# Shaping an antibody interface against a histidine kinase

The starting design was an antibody Fv, a pair of heavy and light variable domains, with no reliably predicted seat on its target, a histidine kinase sequence from Gammaproteobacteria.

Target: MSEHQHIDHDALAELRDVMEDEFVILVNTFLQDADDRLEQLRAGAASEDAEEVRKMAHSFKGSCINIGAPELAERCRTAEQRGRYGDLSDIHDCISAIEAELGAVRQELAHFRDG

Starting design: VH: DVQLQESGPSLVKPSQTLSLTCSVTGDSITGRAWSWIRKFPGNRLEYMGYVLRRGRTRYNPSLKSRISITRDTSKNQYYLDLNSVTTEDTATYYCANILHDYWGQGTLVTVSA VL: DIVLTQSPATLSVTPGNSVSLSCRASQSYTALMHWYQQKSHESPRLLIKYTSKLLSGIPSRFSGSGSGTDFTLSINSVETEDFGMYFCQQTTGFLPTFGGGTKLEIK

A model of the two together, with the target as the first chain:
Amino acid sequence: MSEHQHIDHDALAELRDVMEDEFVILVNTFLQDADDRLEQLRAGAASEDAEEVRKMAHSFKGSCINIGAPELAERCRTAEQRGRYGDLSDIHDCISAIEAELGAVRQELAHFRDG
Amino acid sequence: DVQLQESGPSLVKPSQTLSLTCSVTGDSITGRAWSWIRKFPGNRLEYMGYVLRRGRTRYNPSLKSRISITRDTSKNQYYLDLNSVTTEDTATYYCANILHDYWGQGTLVTVSA
Amino acid sequence: DIVLTQSPATLSVTPGNSVSLSCRASQSYTALMHWYQQKSHESPRLLIKYTSKLLSGIPSRFSGSGSGTDFTLSINSVETEDFGMYFCQQTTGFLPTFGGGTKLEIK
């Protein structure tokens, strides 16, 4: 039943086993970049800069796909669409949805990193 | 210490399967993850794929339907099979561990009629 | 997925001068940038991991830096032994990719 797998657990577990210190660095880099992107999305929304929202959401979506976080990537795609069409009327709801999913992804990645 | 050595044919005809062996000494084949990398005549490097300690493989999407990486733990060897080769597969082939601390010397494989 | 673009393709330098080799990533979240040297008839040799960590035994004239999409390998006071190919490499999405290389050649 649980459809919302936040990350690809099996792939990450295998990769953790073989990448040693590189795995921890990969996780930490993703999490720092995600925090930076979220902040930039908020700044773009506050200044009503649709192109900035589009650019940051597009980049954030790419990193989410690469780390294996498909729901987070989809939420980024939604924000990207708002920026592309210049309709930021619900952008703060989109950013809140991104933040919530990032929180879940962070908890699961931290478990693999720390454990 | 850990040493890797590639072996196999230096000439393969188009449409055939290129098969290479990497012999590993100084460590168990199941203790690490192992990869294949190739260098084309223009000096471009391409990461081909890897096999993880439990046998799971991951392949470069551009090679997905043609590539197979396997192991034989009793011989402490792992293998590259690349099907349906063309002249564009001419390259120097390297085996290496996934962290790239250890590399073989490389073996040139020419695909020619 | 991530394309690494190295520039210039060839860099001619007089020994004693300093150079910088560029590697640009198509996406801005790469932090696992590694640098390799490959001399003629040799296997690649890892110089730098994680953008800036110089491996043991590598001369201190080599350094790495960068963030976002732009990464640099610097060689202060190039020596004749430094000529050869230089490659950047990153890992995201669990599959490494390499840049196209920069050939460092004498003058």
């Amino acid at each position: 039943m649980s459809e919302h797998q936040h990350i690809d657990h099996d792939a990450l577990a295998e990769l953790r086993d073989v990448m040693e210190d590189e795995f921890v660095i990969l996780v930490n880099t993703f999490l720092q970049d995600a925090d930076d992107r979220l902040e930039q999305l908020r700044a773009g929304a506050a200044s009503e800069d649709a192109e900035e929202v589009r650019k940051m959401a597009h980049s954030f979506k790419g990193s989410c796909i690469n780390i294996g976080a498909p729901e987070l990537a989809e939420r980024c795609r939604t924000a990207e669409q708002r920026g592309r069409y210049g309709d930021l009327s619900d952008i703060h709801d989109c950013i809140s949805a991104i933040e919530a999913e990032l929180g879940a992804v962070r908890q699961e990645l931290a478990h693999f990193r720390d454990g | 210490d850990v040493q890797l050595q590639e072996s196999g044919p230096s000439l393969v005809k188009p449409s055939q399967t290129l098969s290479l062996t990497c012999s590993v000494t100084g460590d168990s084949i199941t203790g690490r993850a192992w990869s294949w990398i190739r260098k084309f005549p223009g000096n471009r490097l391409e990461y081909m794929g890897y096999v993880l300690r439990r046998g799971r493989t991951r392949y470069n999407p551009s090679l997905k339907s043609r590539i197979s990486i396997t192991r034989d733990t009793s011989k402490n060897q792992y293998y590259l099979d690349l099907n349906s080769v063309t002249t564009e597969d001419t390259a120097t082939y390297y085996c290496a561990n996934i962290l790239h601390d250890y590399w073989g010397q490389g073996t040139l494989v020419t695909v020619s009629a | 997925d991530i394309v690494l673009t190295q520039s210039p393709a060839t860099l001619s330098v007089t020994p004693g001068n300093s150079v910088s080799l560029s590697c640009r990533a198509s996406q801005s979240y790469t932090a696992l940038m590694h640098w390799y040297q490959q001399k003629s008839h040799e296997s690649p040799r890892l110089l730098i991991k994680y953008t800036s960590k110089l491996l043991s035994g590598i001369p201190s004239r080599f350094s790495g830096s960068g963030s976002g999409t732009d990464f640099t390998l610097s060689i202060n006071s190039v020596e004749t032994e430094d000529f050869g190919m230089y490659f950047c490499q990153q890992t995201t999405g669990f599959l490494p990719t390499f840049g196209g290389g920069t050939k460092l050649e004498i003058k």

All structures and binding effects described here came from computation rather than experiment. Binder residues carry the prefix H: (heavy) or L: (light), and unprefixed residues belong to the target. Numbering runs sequentially along each chain, not by an antibody scheme.

## The light-chain loops and CDR-H2

In the first trial, L:A31S made the binder no different in predicted binding. It added a hydroxyl to CDR-L1, but the placement remained uncertain, so no partner could be assigned to that group.

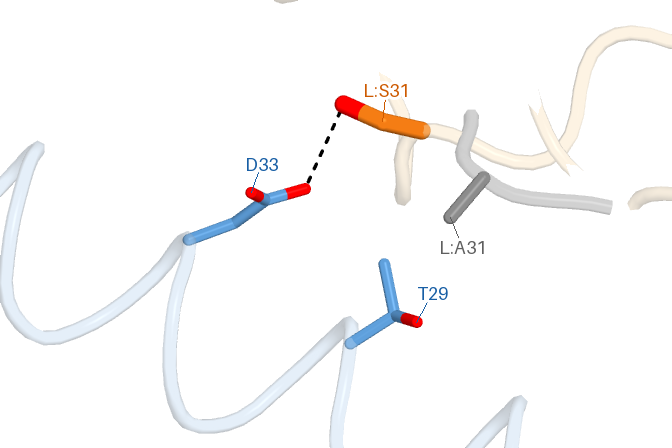
L:A31S with target Thr29 and Asp33; in the close-ups, the old side chain is gray, the new one orange and target residues blue. Dashes in these pictures mark polar contacts in a single prediction; the description keeps to bonds found in a majority of the models.

When introduced into the same loop, L:S28Y had no appreciable effect on modelled binding. Trading a small polar side chain for an aromatic ring did not settle the pose.

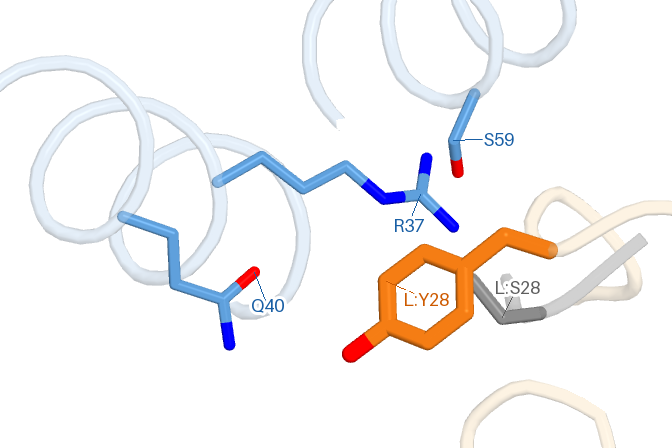
L:S28Y with target Arg37, Gln40 and Ser59.

The L:Y29D + L:G93N + L:F94Y variant was impaired in predicted binding. It exchanged a CDR-L1 ring for a negative charge and made CDR-L3 more polar. Without a dependable pose, the loss could not be traced to any contact or single mutation.

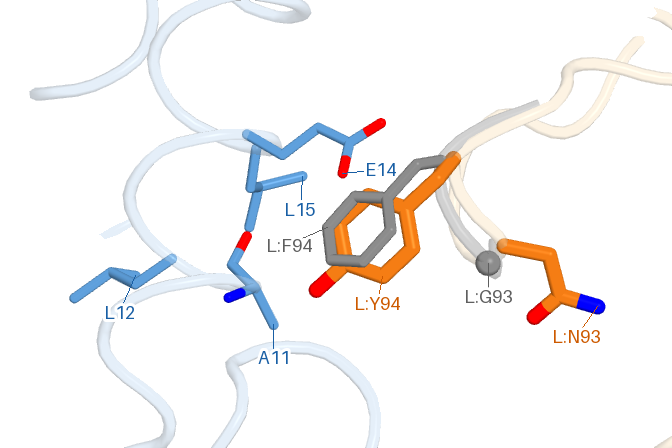
L:G93N and L:F94Y with target Ala11, Leu12, Glu14 and Leu15, the old binder overlaid on the new pose.

H:R56K + L:S28M + L:L32I represented no computed change from the best design so far. The positive charge in CDR-H2 was preserved, while CDR-L1 gained a methionine and exchanged leucine for its isomer. The orientation stayed unresolved.

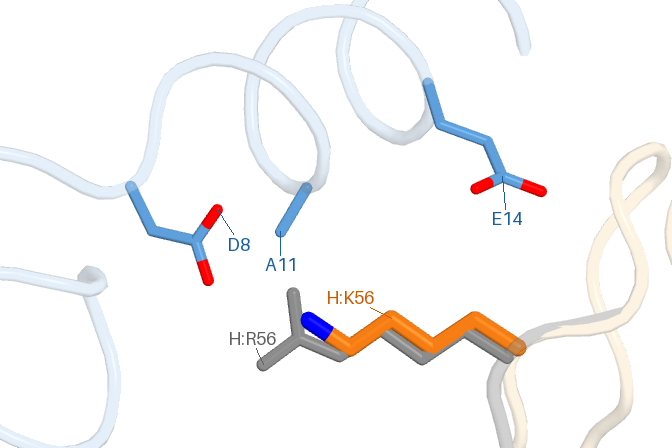
H:R56K with target Asp8, Ala11 and Glu14, the old binder overlaid on the new pose.

With L:Y29V, binding was expected to stay about the same. Neither the ring nor the smaller valine gave a trustworthy placement in this background, and the starting design remained the reference.

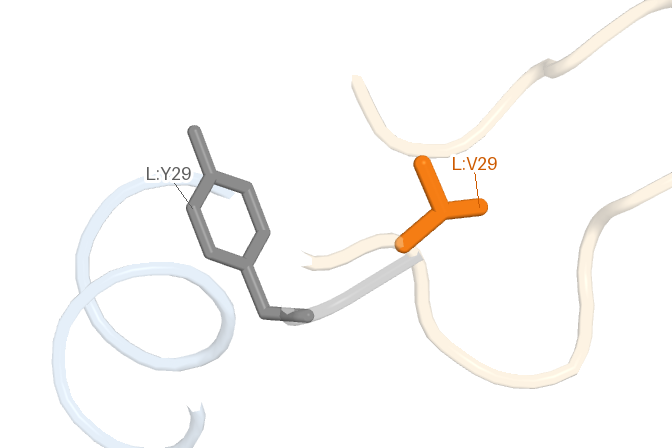
L:Y29V, the old binder overlaid on the new pose, with no target residue near enough to be drawn.

## The target surface around Val18 and Leu26

H:A33S, in CDR-H1, made the binder bind better in the prediction and was carried forward. A defined pose now emerged, in which H:Ser33 only grazed Val18. So faint a contact hardly explained the gain; the hydroxyl may instead have influenced the shape of the loop.

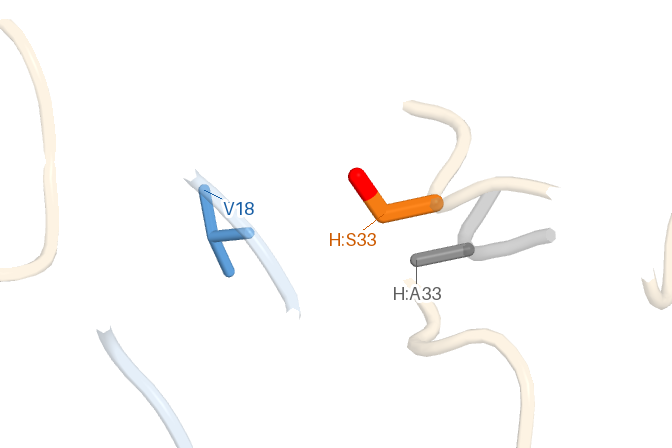
H:A33S with target Val18.

Introduced into this new design, H:L99N impaired predicted binding. The CDR-H3 leucine had rested against Met19, Glu20 and Glu22, and with asparagine the pose became uncertain again. In this background, the interface may have depended on the leucine's nonpolar bulk.

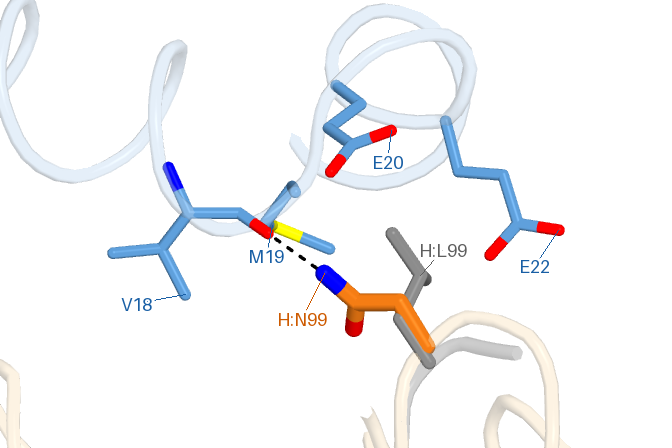
H:L99N with target Val18, Met19, Glu20 and Glu22.

Modelled binding was also impaired in the H:S33A + H:R58S + L:T92N variant. H:Arg58 in CDR-H2 had formed a salt bridge with Glu14, and L:Thr92 in CDR-L3 had brushed Leu26 and Asn66. The variant had no reliable placement. Losing the charge pair was a plausible cause, but the helpful H:Ser33 had been reverted at the same time.

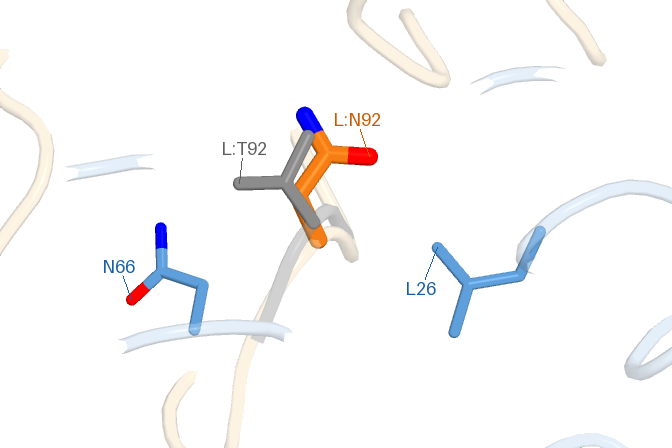
L:T92N with target Leu26 and Asn66, the variant overlaid on the earlier design's pose.

L:L32V was a large predicted regression from the best design so far. L:Leu32 in CDR-L1 had lain against Leu26, and shortening it left the pose unresolved. Valine probably lacked the reach to maintain this hydrophobic contact.

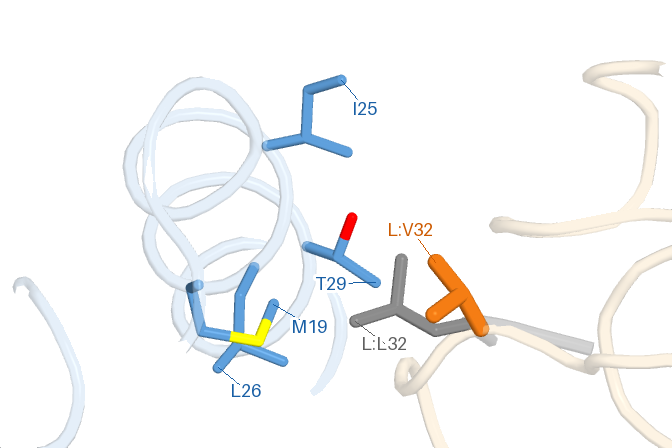
L:L32V with target Met19, Ile25, Leu26 and Thr29.

With H:L52H + H:I98F + L:M33Y, binding was expected to improve greatly, and all three mutations were kept. In CDR-H2, H:Leu52 had lain against Glu14, Asp17 and Val18; histidine retained the Val18 contact and hydrogen-bonded to Asp17. In CDR-H3, H:Phe98 reached Val18, whereas isoleucine had made no lasting contact. Neither methionine nor tyrosine at L:33 in CDR-L1 engaged the target steadily.

Elsewhere, L:Tyr29 settled against Ser59, and L:Thr30 gained hydrogen bonds to Asp33 and, through the backbone, to Ser63. The H:His100 hydrogen bond to Glu20 and the L:Phe94 contact with Ala11 were lost. Better coverage of Val18 and a firmer CDR-L1 seat could both have contributed, although no one mutation could be credited.

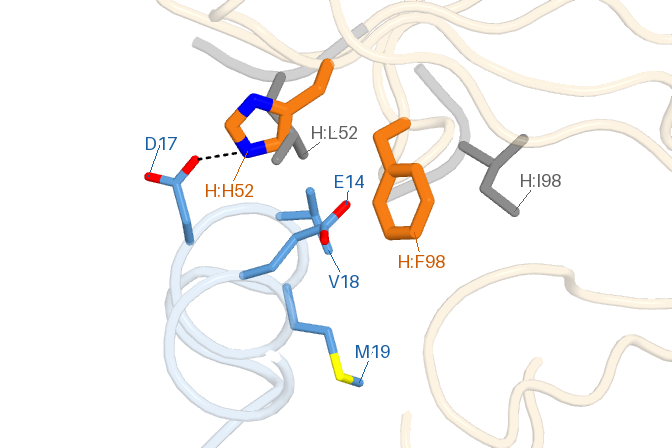
H:L52H and H:I98F with target Glu14, Asp17, Val18 and Met19.

## CDR-L1 against the target helices

H:S33R + L:S28R + L:T30P made predicted binding much worse. L:Ser28 had formed backbone hydrogen bonds with Arg37 and Ser59 and a further hydrogen bond to Ser59. Arginine gained salt bridges to Asp33 and Asp36 and a hydrogen bond to Gln40, but lost the Ser59 bonds and brought its positive charge close to Arg37. L:Pro30, lacking both a hydroxyl and a backbone NH, touched Phe30 and Ser63 but gave up threonine's hydrogen bonds to Asp33 and Ser63 and its contact with Thr29.

H:Arg33 pressed against Val18, while H:Phe98 lost that contact. The H:Tyr50 bond to Glu14 and the L:Tyr29 contact with Ser59 also disappeared. The new salt bridges apparently could not offset this wider disruption.

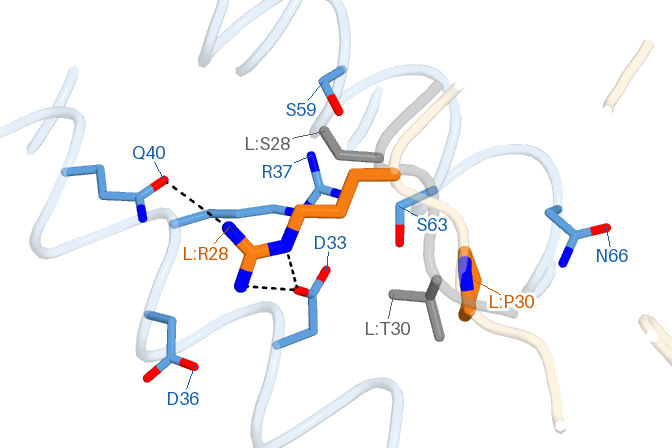
L:S28R and L:T30P with target Asp33, Asp36, Arg37, Gln40, Ser59, Ser63 and Asn66.

Introducing H:S33A + L:T30V + L:G93E severely impaired modelled binding. Valine, shaped much like threonine, kept the Thr29 and Phe30 contacts and the backbone bond to Ser63, but could not form the side-chain bonds to Asp33 and Ser63. H:Ala33 skimmed Val18 as serine had. L:Glu93 placed a charge against hydrophobic Leu15, where glycine had only brushed Leu15 and Met19.

The L:Ser28 backbone bond to Ser59 was lost, as were the contacts of L:Thr92 with Asn66 and L:Phe94 with Glu14. This trial and the preceding one suggested a role for the L:Thr30 hydroxyl, though neither isolated it.

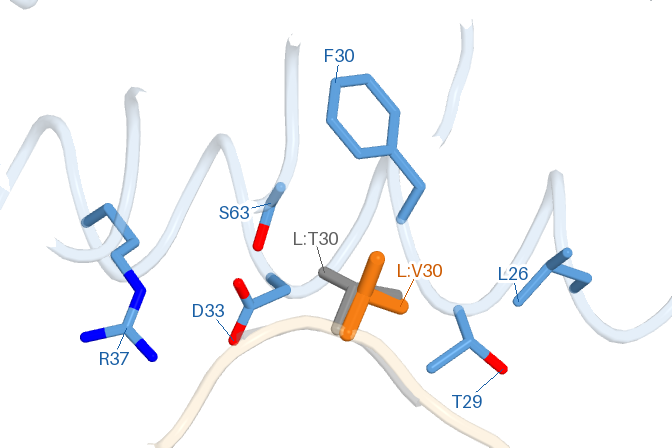
L:T30V with target Leu26, Thr29, Phe30, Asp33, Arg37 and Ser63.

The L:L32Y variant was strongly impaired in computed binding. Leucine had fitted against Ile25 and Leu26; tyrosine lay against Leu26 and Thr29 and hydrogen-bonded to the Leu26 backbone. H:Ser33 gained packing with Val18 and L:Thr30 with Asp33, but H:His52 lost Val18 and L:Thr30 lost Phe30. The larger ring seemed to shift the interface. Together with the valine result, this suggested a site suited to leucine's size.

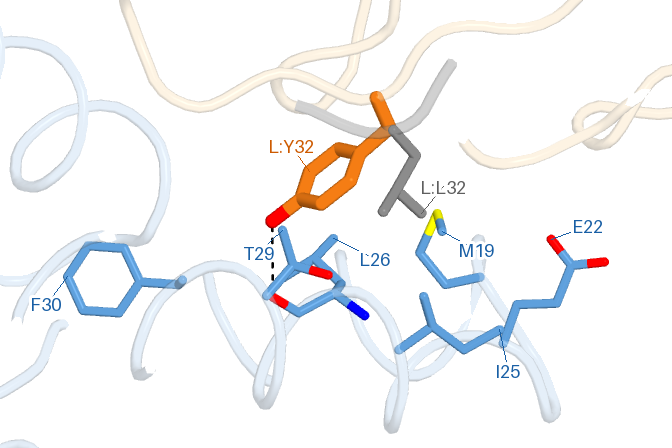
L:L32Y with target Met19, Glu22, Ile25, Leu26, Thr29 and Phe30.

## CDR-H2 and CDR-H3

H:R54D brought no predicted change from the best design so far and was not kept. Neither residue held a steady target contact in this comparison, which may explain why the charge reversal in CDR-H2 was tolerated. L:Phe94 regained Ala11 without evident benefit.

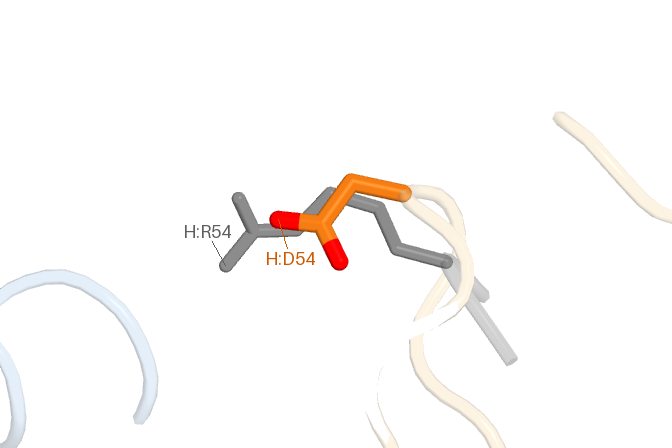
H:R54D, with no target residue near enough to be drawn.

With H:H52F, binding was expected to remain about the same, and histidine stayed. Phenylalanine gave up the Asp17 hydrogen bond but lay against both Glu14 and Val18, while H:Tyr50 lost its bond to Glu14. The histidine's hydrogen bond thus appeared dispensable when another ring covered Val18.

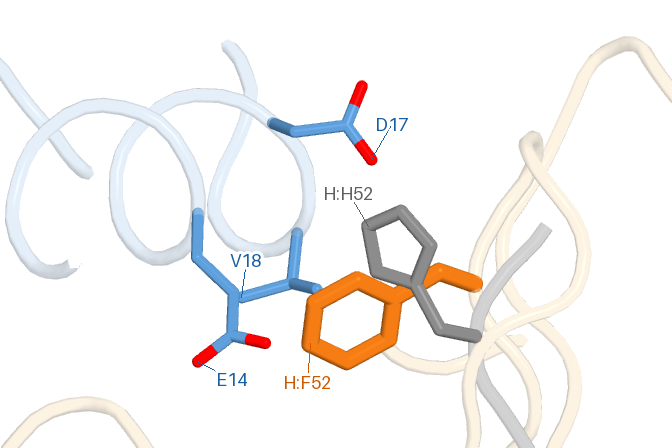
H:H52F with target Glu14, Asp17 and Val18.

H:L99N, tried again, now made the binder bind better in the prediction and was retained. Asparagine exchanged leucine's contacts with Met19, Glu20 and Glu22 for a hydrogen bond to the Met19 backbone. The same mutation had been unfavorable before H:His52, H:Phe98 and L:Tyr33 were present. Possibly the reinforced interface no longer needed the leucine's bulk and held the amide where it could bond.

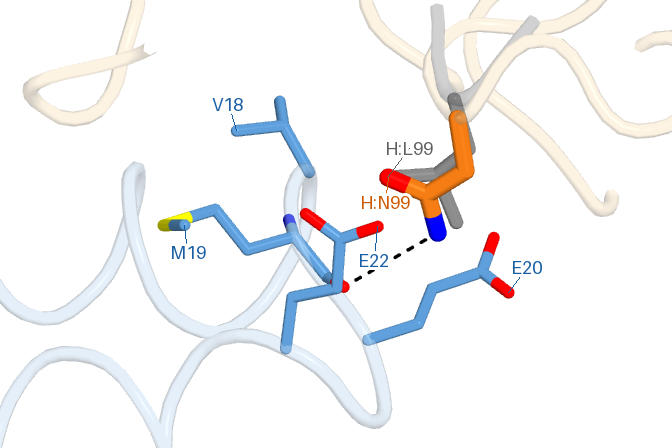
H:L99N with target Val18, Met19, Glu20 and Glu22.

## What the target wants from a binder

The best design overall carried H:A33S + H:L52H + H:I98F + H:L99N + L:M33Y. Its predicted binding was far better than that of the start, and its interface was modelled with confidence.

Final design: VH: DVQLQESGPSLVKPSQTLSLTCSVTGDSITGRSWSWIRKFPGNRLEYMGYVHRRGRTRYNPSLKSRISITRDTSKNQYYLDLNSVTTEDTATYYCANFNHDYWGQGTLVTVSA VL: DIVLTQSPATLSVTPGNSVSLSCRASQSYTALYHWYQQKSHESPRLLIKYTSKLLSGIPSRFSGSGSGTDFTLSINSVETEDFGMYFCQQTTGFLPTFGGGTKLEIK

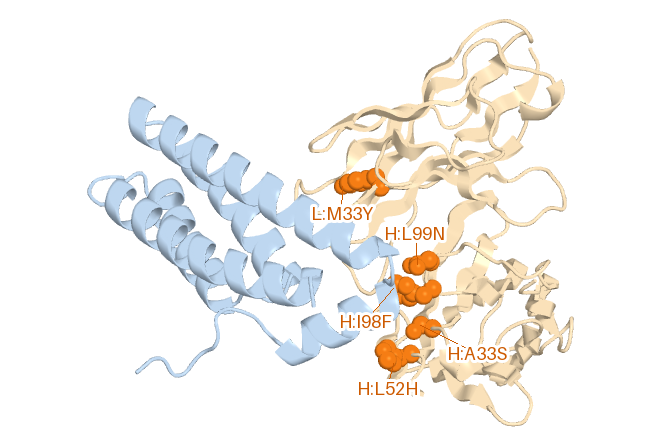
The final complex, with the target pale blue, the binder pale orange and side chains that differ from the start as orange spheres.

The predictions favored aromatic cover for helical Val18, supplied by H:Tyr50, H:His52, H:Phe98 and L:Phe94, with phenylalanine equally acceptable at H:52. Positive side chains met the surrounding acids: H:Arg56 and H:Arg58 paired with Glu14, H:Arg32 with the loop residue Glu20, and L:Lys49 with Glu22. H:Arg54 reached Asp17 in the final model, although its charge had been dispensable earlier. Serine was preferred to alanine at H:33, and asparagine at H:99 was favored only after the combined changes at H:52, H:98 and L:33.

Along CDR-L1, the models favored leucine at L:32 against Ile25 and Leu26, and small hydroxyl-bearing residues at L:28 and L:30 to bond with Asp33, Arg37, Ser59 and Ser63. Between them, L:Tyr29 bonded to His58 and rested against Ser59 and Gly62. The predictions argued against valine or tyrosine at L:32 and, less certainly because the mutations came in groups, against removing the L:Thr30 hydroxyl or the H:Arg58 charge, crowding Arg37 with another arginine, or placing a charge against Leu15.